# Mutating a nanobody against a bacterial helix-turn-helix regulator

The target is a bacterial helix-turn-helix transcriptional regulator.

Target sequence: MNRIRDLREDRDLRQIDVSKGTGIDQKTLSNYETGKTNPDSYSIIKLAEFFQVSTDYLLGYSTISIKNHQNVINRLERIEQELSEIKKAIQNS

Starting nanobody, numbered sequentially like the target: AVQLQASGGGFVQPGGSLRLSCAASGFDFSFYSFGWFRQAPGKEREFVSYITAFGDKTYYEDSVKGRFTISRDNSKNTVYLQMNSLRAEDTATYYCAAKYAGFPRNGPFNYWGQGTQVTVSS

The predicted pose of the binder on its target:
Amino acid sequence: MNRIRDLREDRDLRQIDVSKGTGIDQKTLSNYETGKTNPDSYSIIKLAEFFQVSTDYLLGYSTISIKNHQNVINRLERIEQELSEIKKAIQNS
Amino acid sequence: AVQLQASGGGFVQPGGSLRLSCAASGFDFSFYSFGWFRQAPGKEREFVSYITAFGDKTYYEDSVKGRFTISRDNSKNTVYLQMNSLRAEDTATYYCAAKYAGFPRNGPFNYWGQGTQVTVSS
């Protein structure tokens, strides 16, 4: 259904950690994860922003976790910069 | 623009102490975990210490445990590494790095500092 539990567990986070990061009460998050209640639009936005995924992915509607192509390109450029910096750090010893 | 600026390195005698600082800007400090890494000439970069965003839990590489202390001050957007009982093998360039708490556990660190040199010599 929704991917909230999967996203949280993949990040090695407890429900209370996500609660701190989103402002959503921990019991409410637990209910979202088990499917007892559905997240409202505000909660969906907060969770998607926290996990850095699209709302469609959060809800299980899409298999693409990054919001759109430009966001994917921007992230790839940033990762390339980080890898370059790591490589420089290794080589400049 | 995101910046991690490591400072506080220098020359120190064996048994001495140094305190490294890593000043962060350009992101919400309270939602990031931080690590210290080091690299000596001719060696691979190695993990030194890590502090979590939410739990303020700390982790240390075995050879520094009991001698080094990582801490954070969210009011100053700064991470510290207190290094005590320094030894010659601690000589290295020390780097700080930041990872957003919302990213996957096994993902790379988002941001890296330029590093600060620590030299332990008699």

Every structure and binding outcome here is a computed prediction, with no experimental measurement behind it.

## 1. P104D

The first candidate carries P104D in the nanobody's CDR3 loop, and it is predicted to be deleterious. In the starting design, the proline rests against the target's R11. Aspartate could in principle pair with that arginine, yet the mutant has no reliably modelled position on the target. An opposite charge nearby does not guarantee a salt bridge.

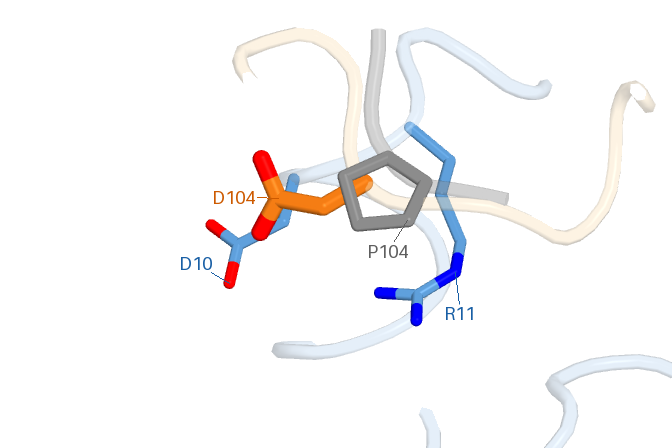
P104D beside target D10 and R11, with the old side chain in gray, the new one in orange and target residues in blue. Here and below, any dashes link polar atoms that lie close in one sampled model; the text counts only contacts that most of the models share.

## 2. F54E

F54E, in CDR2, is also predicted to be deleterious. The phenylalanine lies against target D17, K20, G21 and F50, and its backbone hydrogen-bonds to K20. With glutamate, no dependable complex emerges. A likely reason is that the mutation removes a broad nonpolar face while bringing a negative charge close to the target's D17.

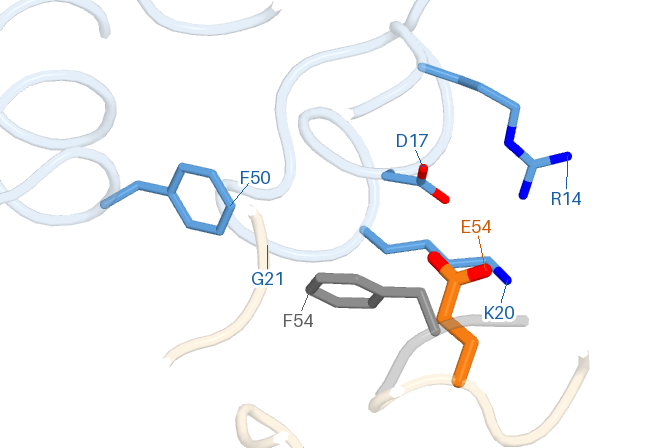
F54E overlaid on the earlier design's pose, with target R14, D17, K20, G21 and F50.

## 3. F31D

In CDR1, F31D gives a deleterious prediction, so the starting design stays in place. The nanobody's F31 sits on target G21, where the lack of a side chain lets a ring approach the helix closely. Aspartate is short and prefers water, which may explain why this candidate cannot be placed with confidence.

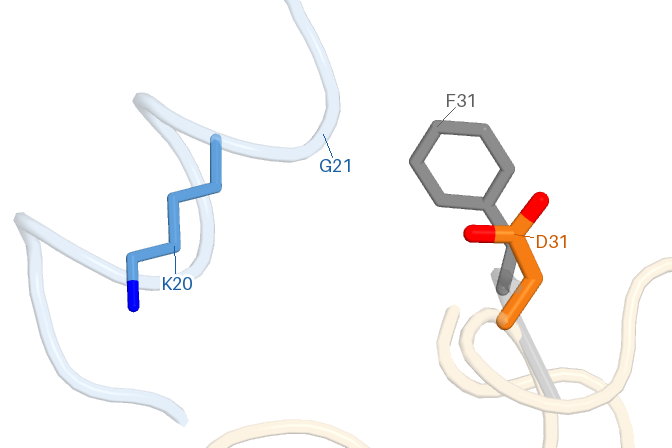
F31D next to target K20 and G21.

## 4. P104G

P104G is predicted to be neutral and is not carried forward. Where proline presses on target R11, glycine only grazes R11 and L13. The nanobody shifts, and its R105 loses both a backbone hydrogen bond with target D10 and its packing against target D12.

These losses do not explain why the candidate holds level. The proline ring appears dispensable, which suggests that the trouble with P104D comes from the aspartate itself.

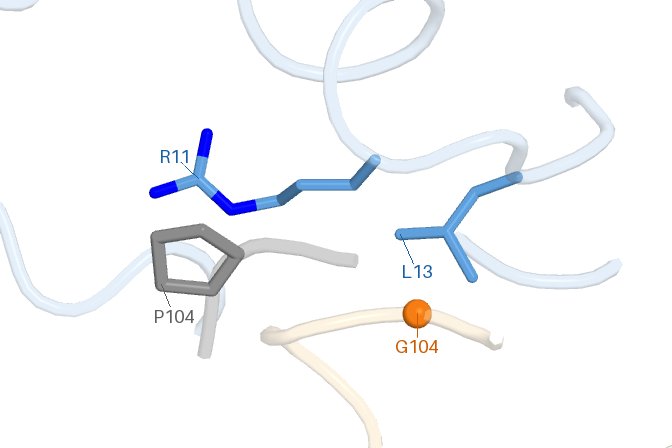
P104G near target R11 and L13, with the old binder overlaid on the new pose.

## 5. G102Q/P104Q

The CDR3 pair G102Q/P104Q is predicted to be deleterious. Both original residues meet target R11: G102 through a backbone hydrogen bond, and P104 through packing. With the glutamines, the binding arrangement becomes uncertain. A side chain at 102 could obstruct the backbone's approach, but this candidate cannot separate the two mutations.

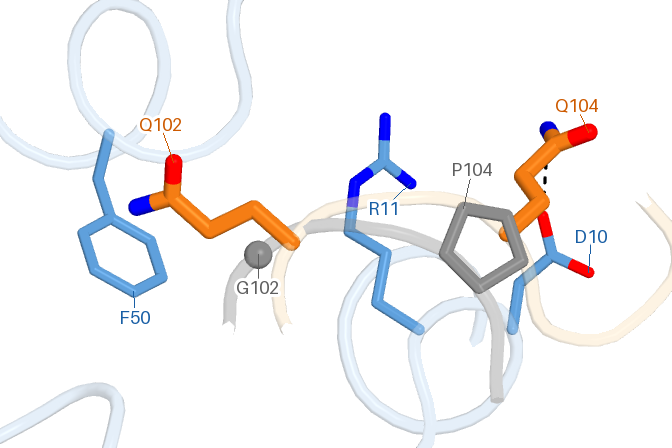
G102Q/P104Q with target D10, R11 and F50.

## 6. G55K

G55K, in CDR2, is predicted to be beneficial, and this candidate becomes the best design so far. Glycine has no consistent contact with the target, whereas lysine lies along target D12 and R14 and forms a salt bridge with D12. Its long, flexible chain plausibly helps by carrying a positive charge out to that loop aspartate.

The nanobody also shifts, so that its F31 gains packing against target K20 while its F54 loses it. This rearrangement may contribute too.

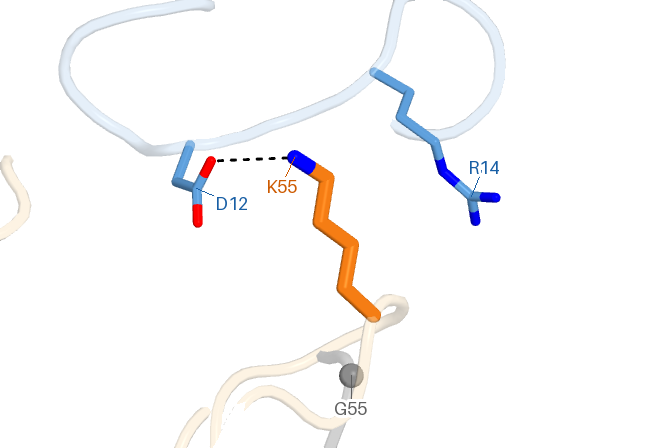
G55K beside target D12 and R14.

## 7. F31Y

Added on top of G55K, F31Y is predicted to be deleterious. The nanobody's F31 now nestles against target K20, G21 and F50, and tyrosine leaves the complex without a trustworthy model. The only added group is a hydroxyl, so the ring's tip may lack either the room or a hydrogen-bond partner for it.

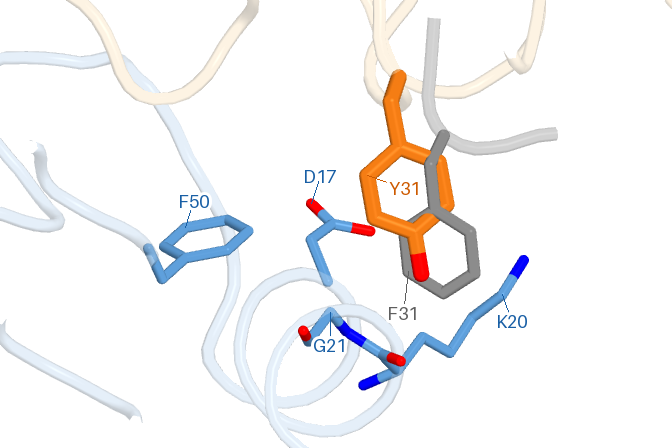
F31Y among target D17, K20, G21 and F50.

## 8. G102E

For G102E, the prediction is strongly deleterious. Glycine hydrogen-bonds through its backbone to target R11, while the glutamate variant finds no convincing fit. Glycine can enter tight spaces and adopt backbone angles that are costly for other residues, and either property could matter at this point in CDR3.

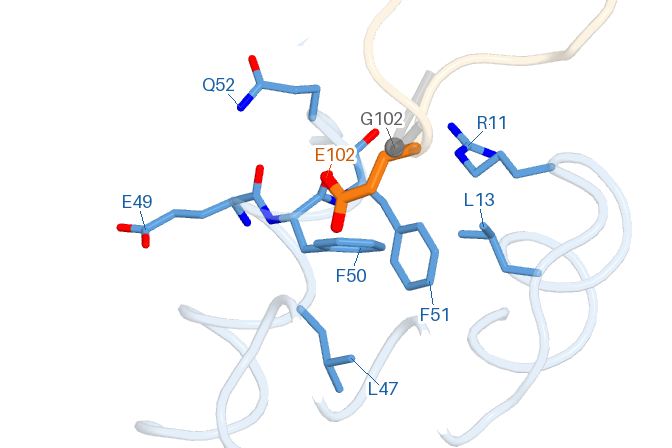
G102E overlaid on the earlier design's pose, with target residues including R11, L13, E49 and F50.

## 9. F54W

Enlarging the CDR2 ring with F54W is predicted to be strongly deleterious. In the best design so far, F54 leans on target L13 and D17, but where tryptophan would sit is unresolved. Since both an acid and a larger aromatic fare worse here, the site seems to suit phenylalanine's size and shape as well as its nonpolar character.

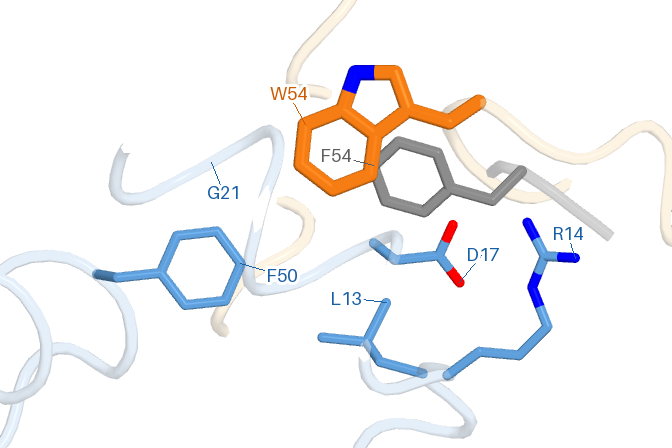
F54W with target L13, R14, D17, G21 and F50.

## 10. S30E

The CDR1 mutation S30E is predicted to be beneficial and joins G55K in the best design so far. Serine makes no lasting contact, and glutamate just brushes target K20. So light a touch explains little alone. Opposite charges attract without close packing, however, so a longer, acidic side chain near that lysine is a reasonable source of the gain.

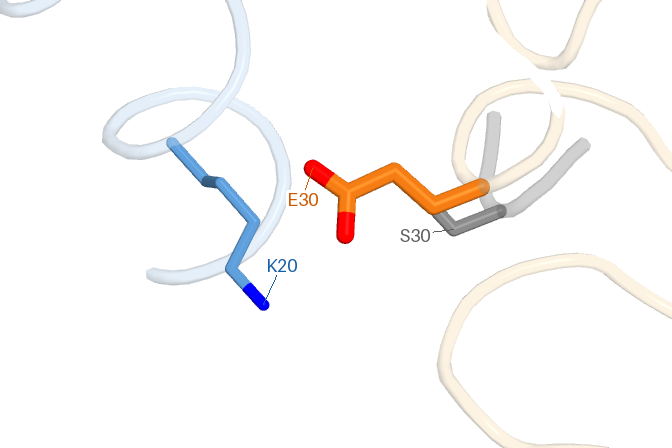
S30E next to target K20.

## 11. Y100D/P104Q

Together, Y100D/P104Q are predicted to be strongly deleterious. The nanobody's Y100 hydrogen-bonds to the backbone of target F50 and lies against F50 and Q52, while its P104 meets target R11. The double mutant has no well-defined placement. Aspartate probably cannot supply tyrosine's reach or ring surface, although the glutamine may share responsibility.

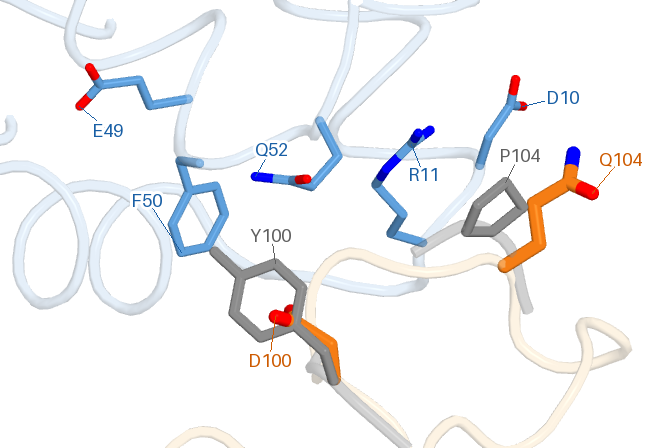
Y100D/P104Q overlaid on the earlier design's pose, with target D10, R11, E49, F50 and Q52.

## 12. G102W/P104E

G102W/P104E likewise receives a strongly deleterious prediction. The stretch of CDR3 that bonds to and rests on target R11 acquires a bulky ring and a negative charge, and no credible complex results. Crowding at 102 is plausible, and the acid at 104 recalls P104D, but neither effect is isolated here.

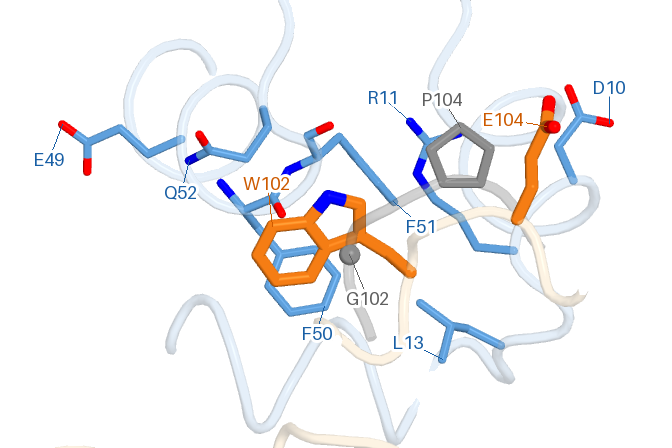
G102W/P104E overlaid on the earlier design's pose, with target residues including D10, R11, L13 and F50.

## 13. Y100V

On its own, Y100V is predicted to be strongly deleterious. Tyrosine's hydrogen bond to the target's F50 backbone and its packing against F50 and Q52 give way to an uncertain arrangement. Valine is nonpolar, but it is short and has no hydroxyl. This single mutation points to the tyrosine's importance without telling us whether the ring or the hydrogen bond matters more.

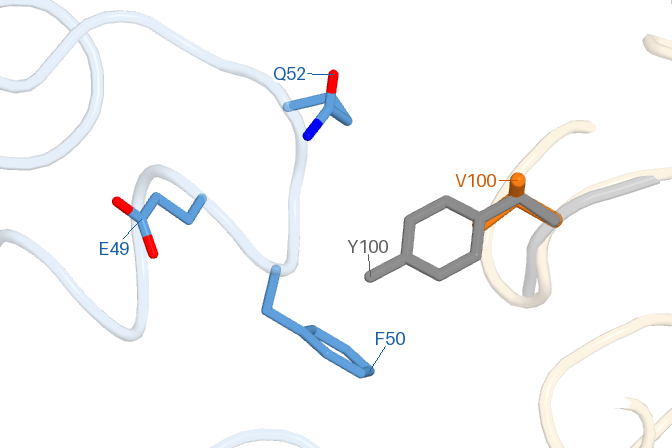
Y100V overlaid on the earlier design's pose, with target E49, F50 and Q52.

## 14. G102L

The G102L candidate is predicted to be strongly deleterious. Once leucine replaces the glycine that bonds to target R11, the nanobody can no longer be positioned reliably. Leucine is uncharged yet fares as poorly as glutamate, which makes limited space or backbone geometry a better explanation than charge.

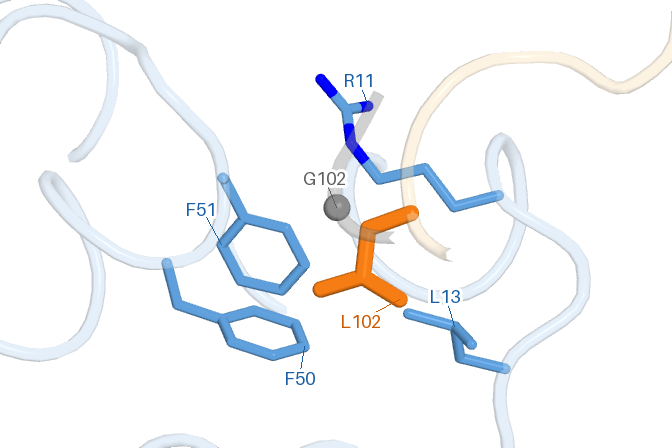
G102L overlaid on the earlier design's pose, with target R11, L13, F50 and F51.

## 15. A101W/P104Y

Introducing two aromatics with A101W/P104Y has a strongly deleterious predicted effect. The nanobody's A101 only skims target R11 and L13, and its P104 sits against R11. Larger residues might seem a way to build on those contacts, but they yield no clear binding mode. A light contact need not mean spare room, though either ring could be the cause.

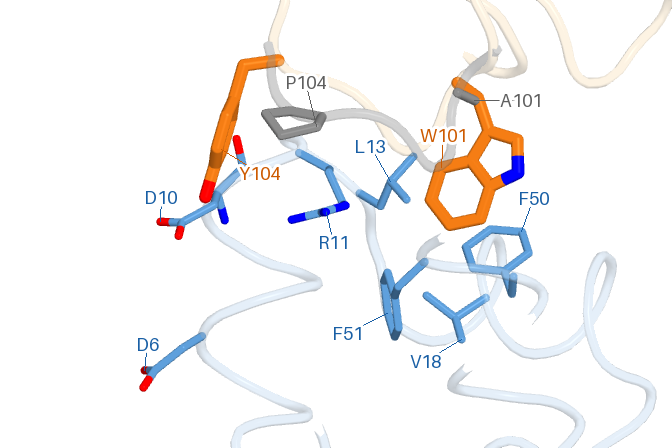
A101W/P104Y overlaid on the earlier design's pose, with target residues including D10, R11, L13 and F50.

## 16. G102F

G102F is predicted to be strongly deleterious as well. Target L13, F50 and F51 offer nonpolar surface near the glycine's hydrogen bond to R11, yet phenylalanine produces no secure fit. Acidic, aliphatic and aromatic replacements have now each fared badly as single mutations, suggesting that glycine's value lies in having no side chain.

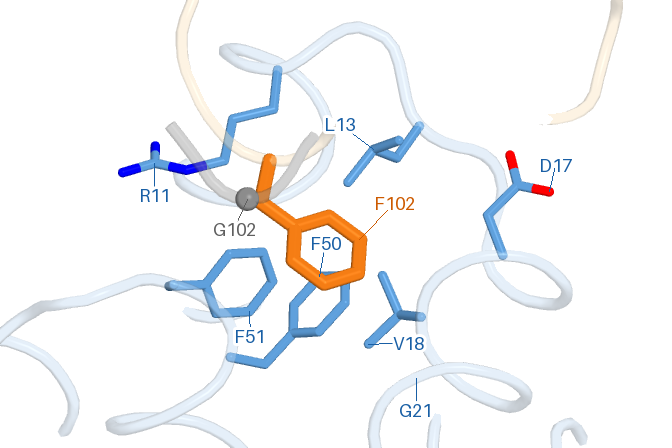
G102F overlaid on the earlier design's pose, with target residues including R11, L13, F50 and F51.

## 17. E30D/G102H

With E30D/G102H, the prediction is again strongly deleterious. One mutation shortens the acid that lightly touches target K20, and the other puts a ring on the residue that bonds to target R11. The resulting complex is too uncertain to interpret. Earlier results at 102 make histidine the likelier cause, but the effect of E30D alone is unknown.

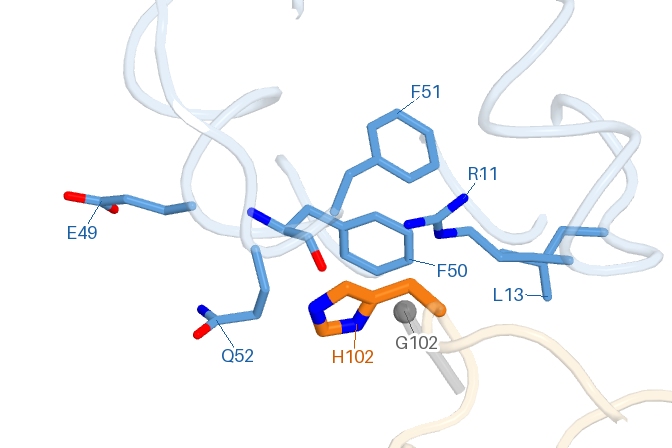
G102H overlaid on the earlier design's pose, with target residues including R11, L13, F50 and Q52.

## 18. K55R/F103G

K55R/F103G is predicted to be strongly beneficial, and both mutations are kept. The nanobody's K55 forms a salt bridge with target D12, hydrogen-bonds to its backbone and lies against target R14. Arginine keeps the salt bridge and the packing, although it lacks that hydrogen bond and brings its positive charge close to that of R14.

In CDR3, F103 rests on target Q52. Glycine gives up that contact and instead makes a backbone hydrogen bond to target R11, while the neighboring P104 stops packing against R11. Added flexibility may let the loop turn its backbone toward the arginine. Neither mutation is tested alone, so the gain belongs to the pair.

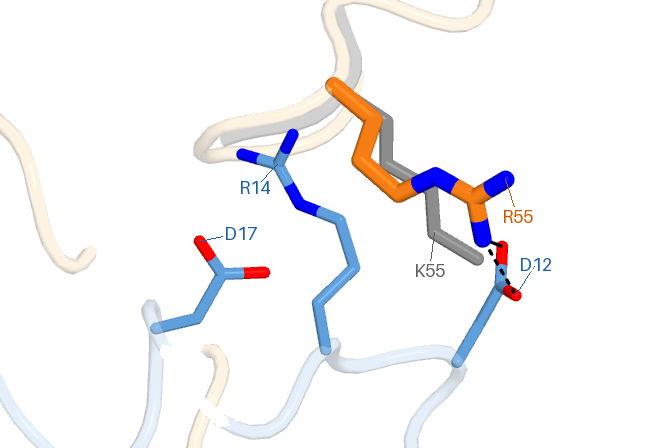
K55R near target D12, R14 and D17, with the old binder overlaid on the new pose.

## The resulting design

Candidate 18 is the best overall. It differs from the start by S30E/G55R/F103G and is predicted to be far better, with moderate confidence in the modelled interface.

Final sequence: AVQLQASGGGFVQPGGSLRLSCAASGFDFEFYSFGWFRQAPGKEREFVSYITAFRDKTYYEDSVKGRFTISRDNSKNTVYLQMNSLRAEDTATYYCAAKYAGGPRNGPFNYWGQGTQVTVSS

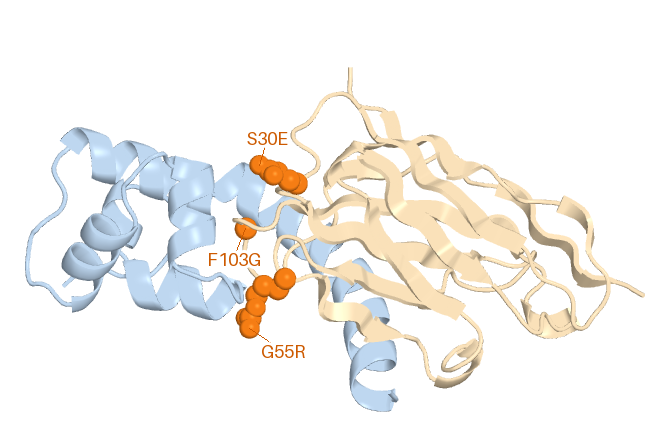
The whole final complex, with the target in pale blue, the binder in pale orange and side chains that differ from the start as orange spheres.

## What this target wants from a binder

The predictions favor keeping the nanobody's aromatic contacts at 31, 54 and 100. F31 covers target K20, G21 and F50, F54 meets target L13 and D17, and Y100 engages target F50 and Q52. Even the conservative F31Y and F54W are disfavored.

Around these rings, the predictions favor complementary charges. Glutamate at binder position 30 forms a salt bridge with target K20 in the final model. A long, basic side chain at 55 pairs with target D12, as do the nanobody's K57 and R105.

The final model also places the nanobody's N106, P108 and F109, along with framework residues R45, F47, D62 and K65, against the target's C-terminal stretch from R78 to S93. No candidate mutates these positions, so their preferences remain untested.

Near target R11, the predictions favor a compact CDR3 that makes contact through its backbone, with glycine at 102 and, when paired with R55, at 103. The changes to avoid are adding a side chain at 102, putting aspartate at 104, loading 101 and 104 together with large rings, and replacing the aromatics at 31, 54 or 100.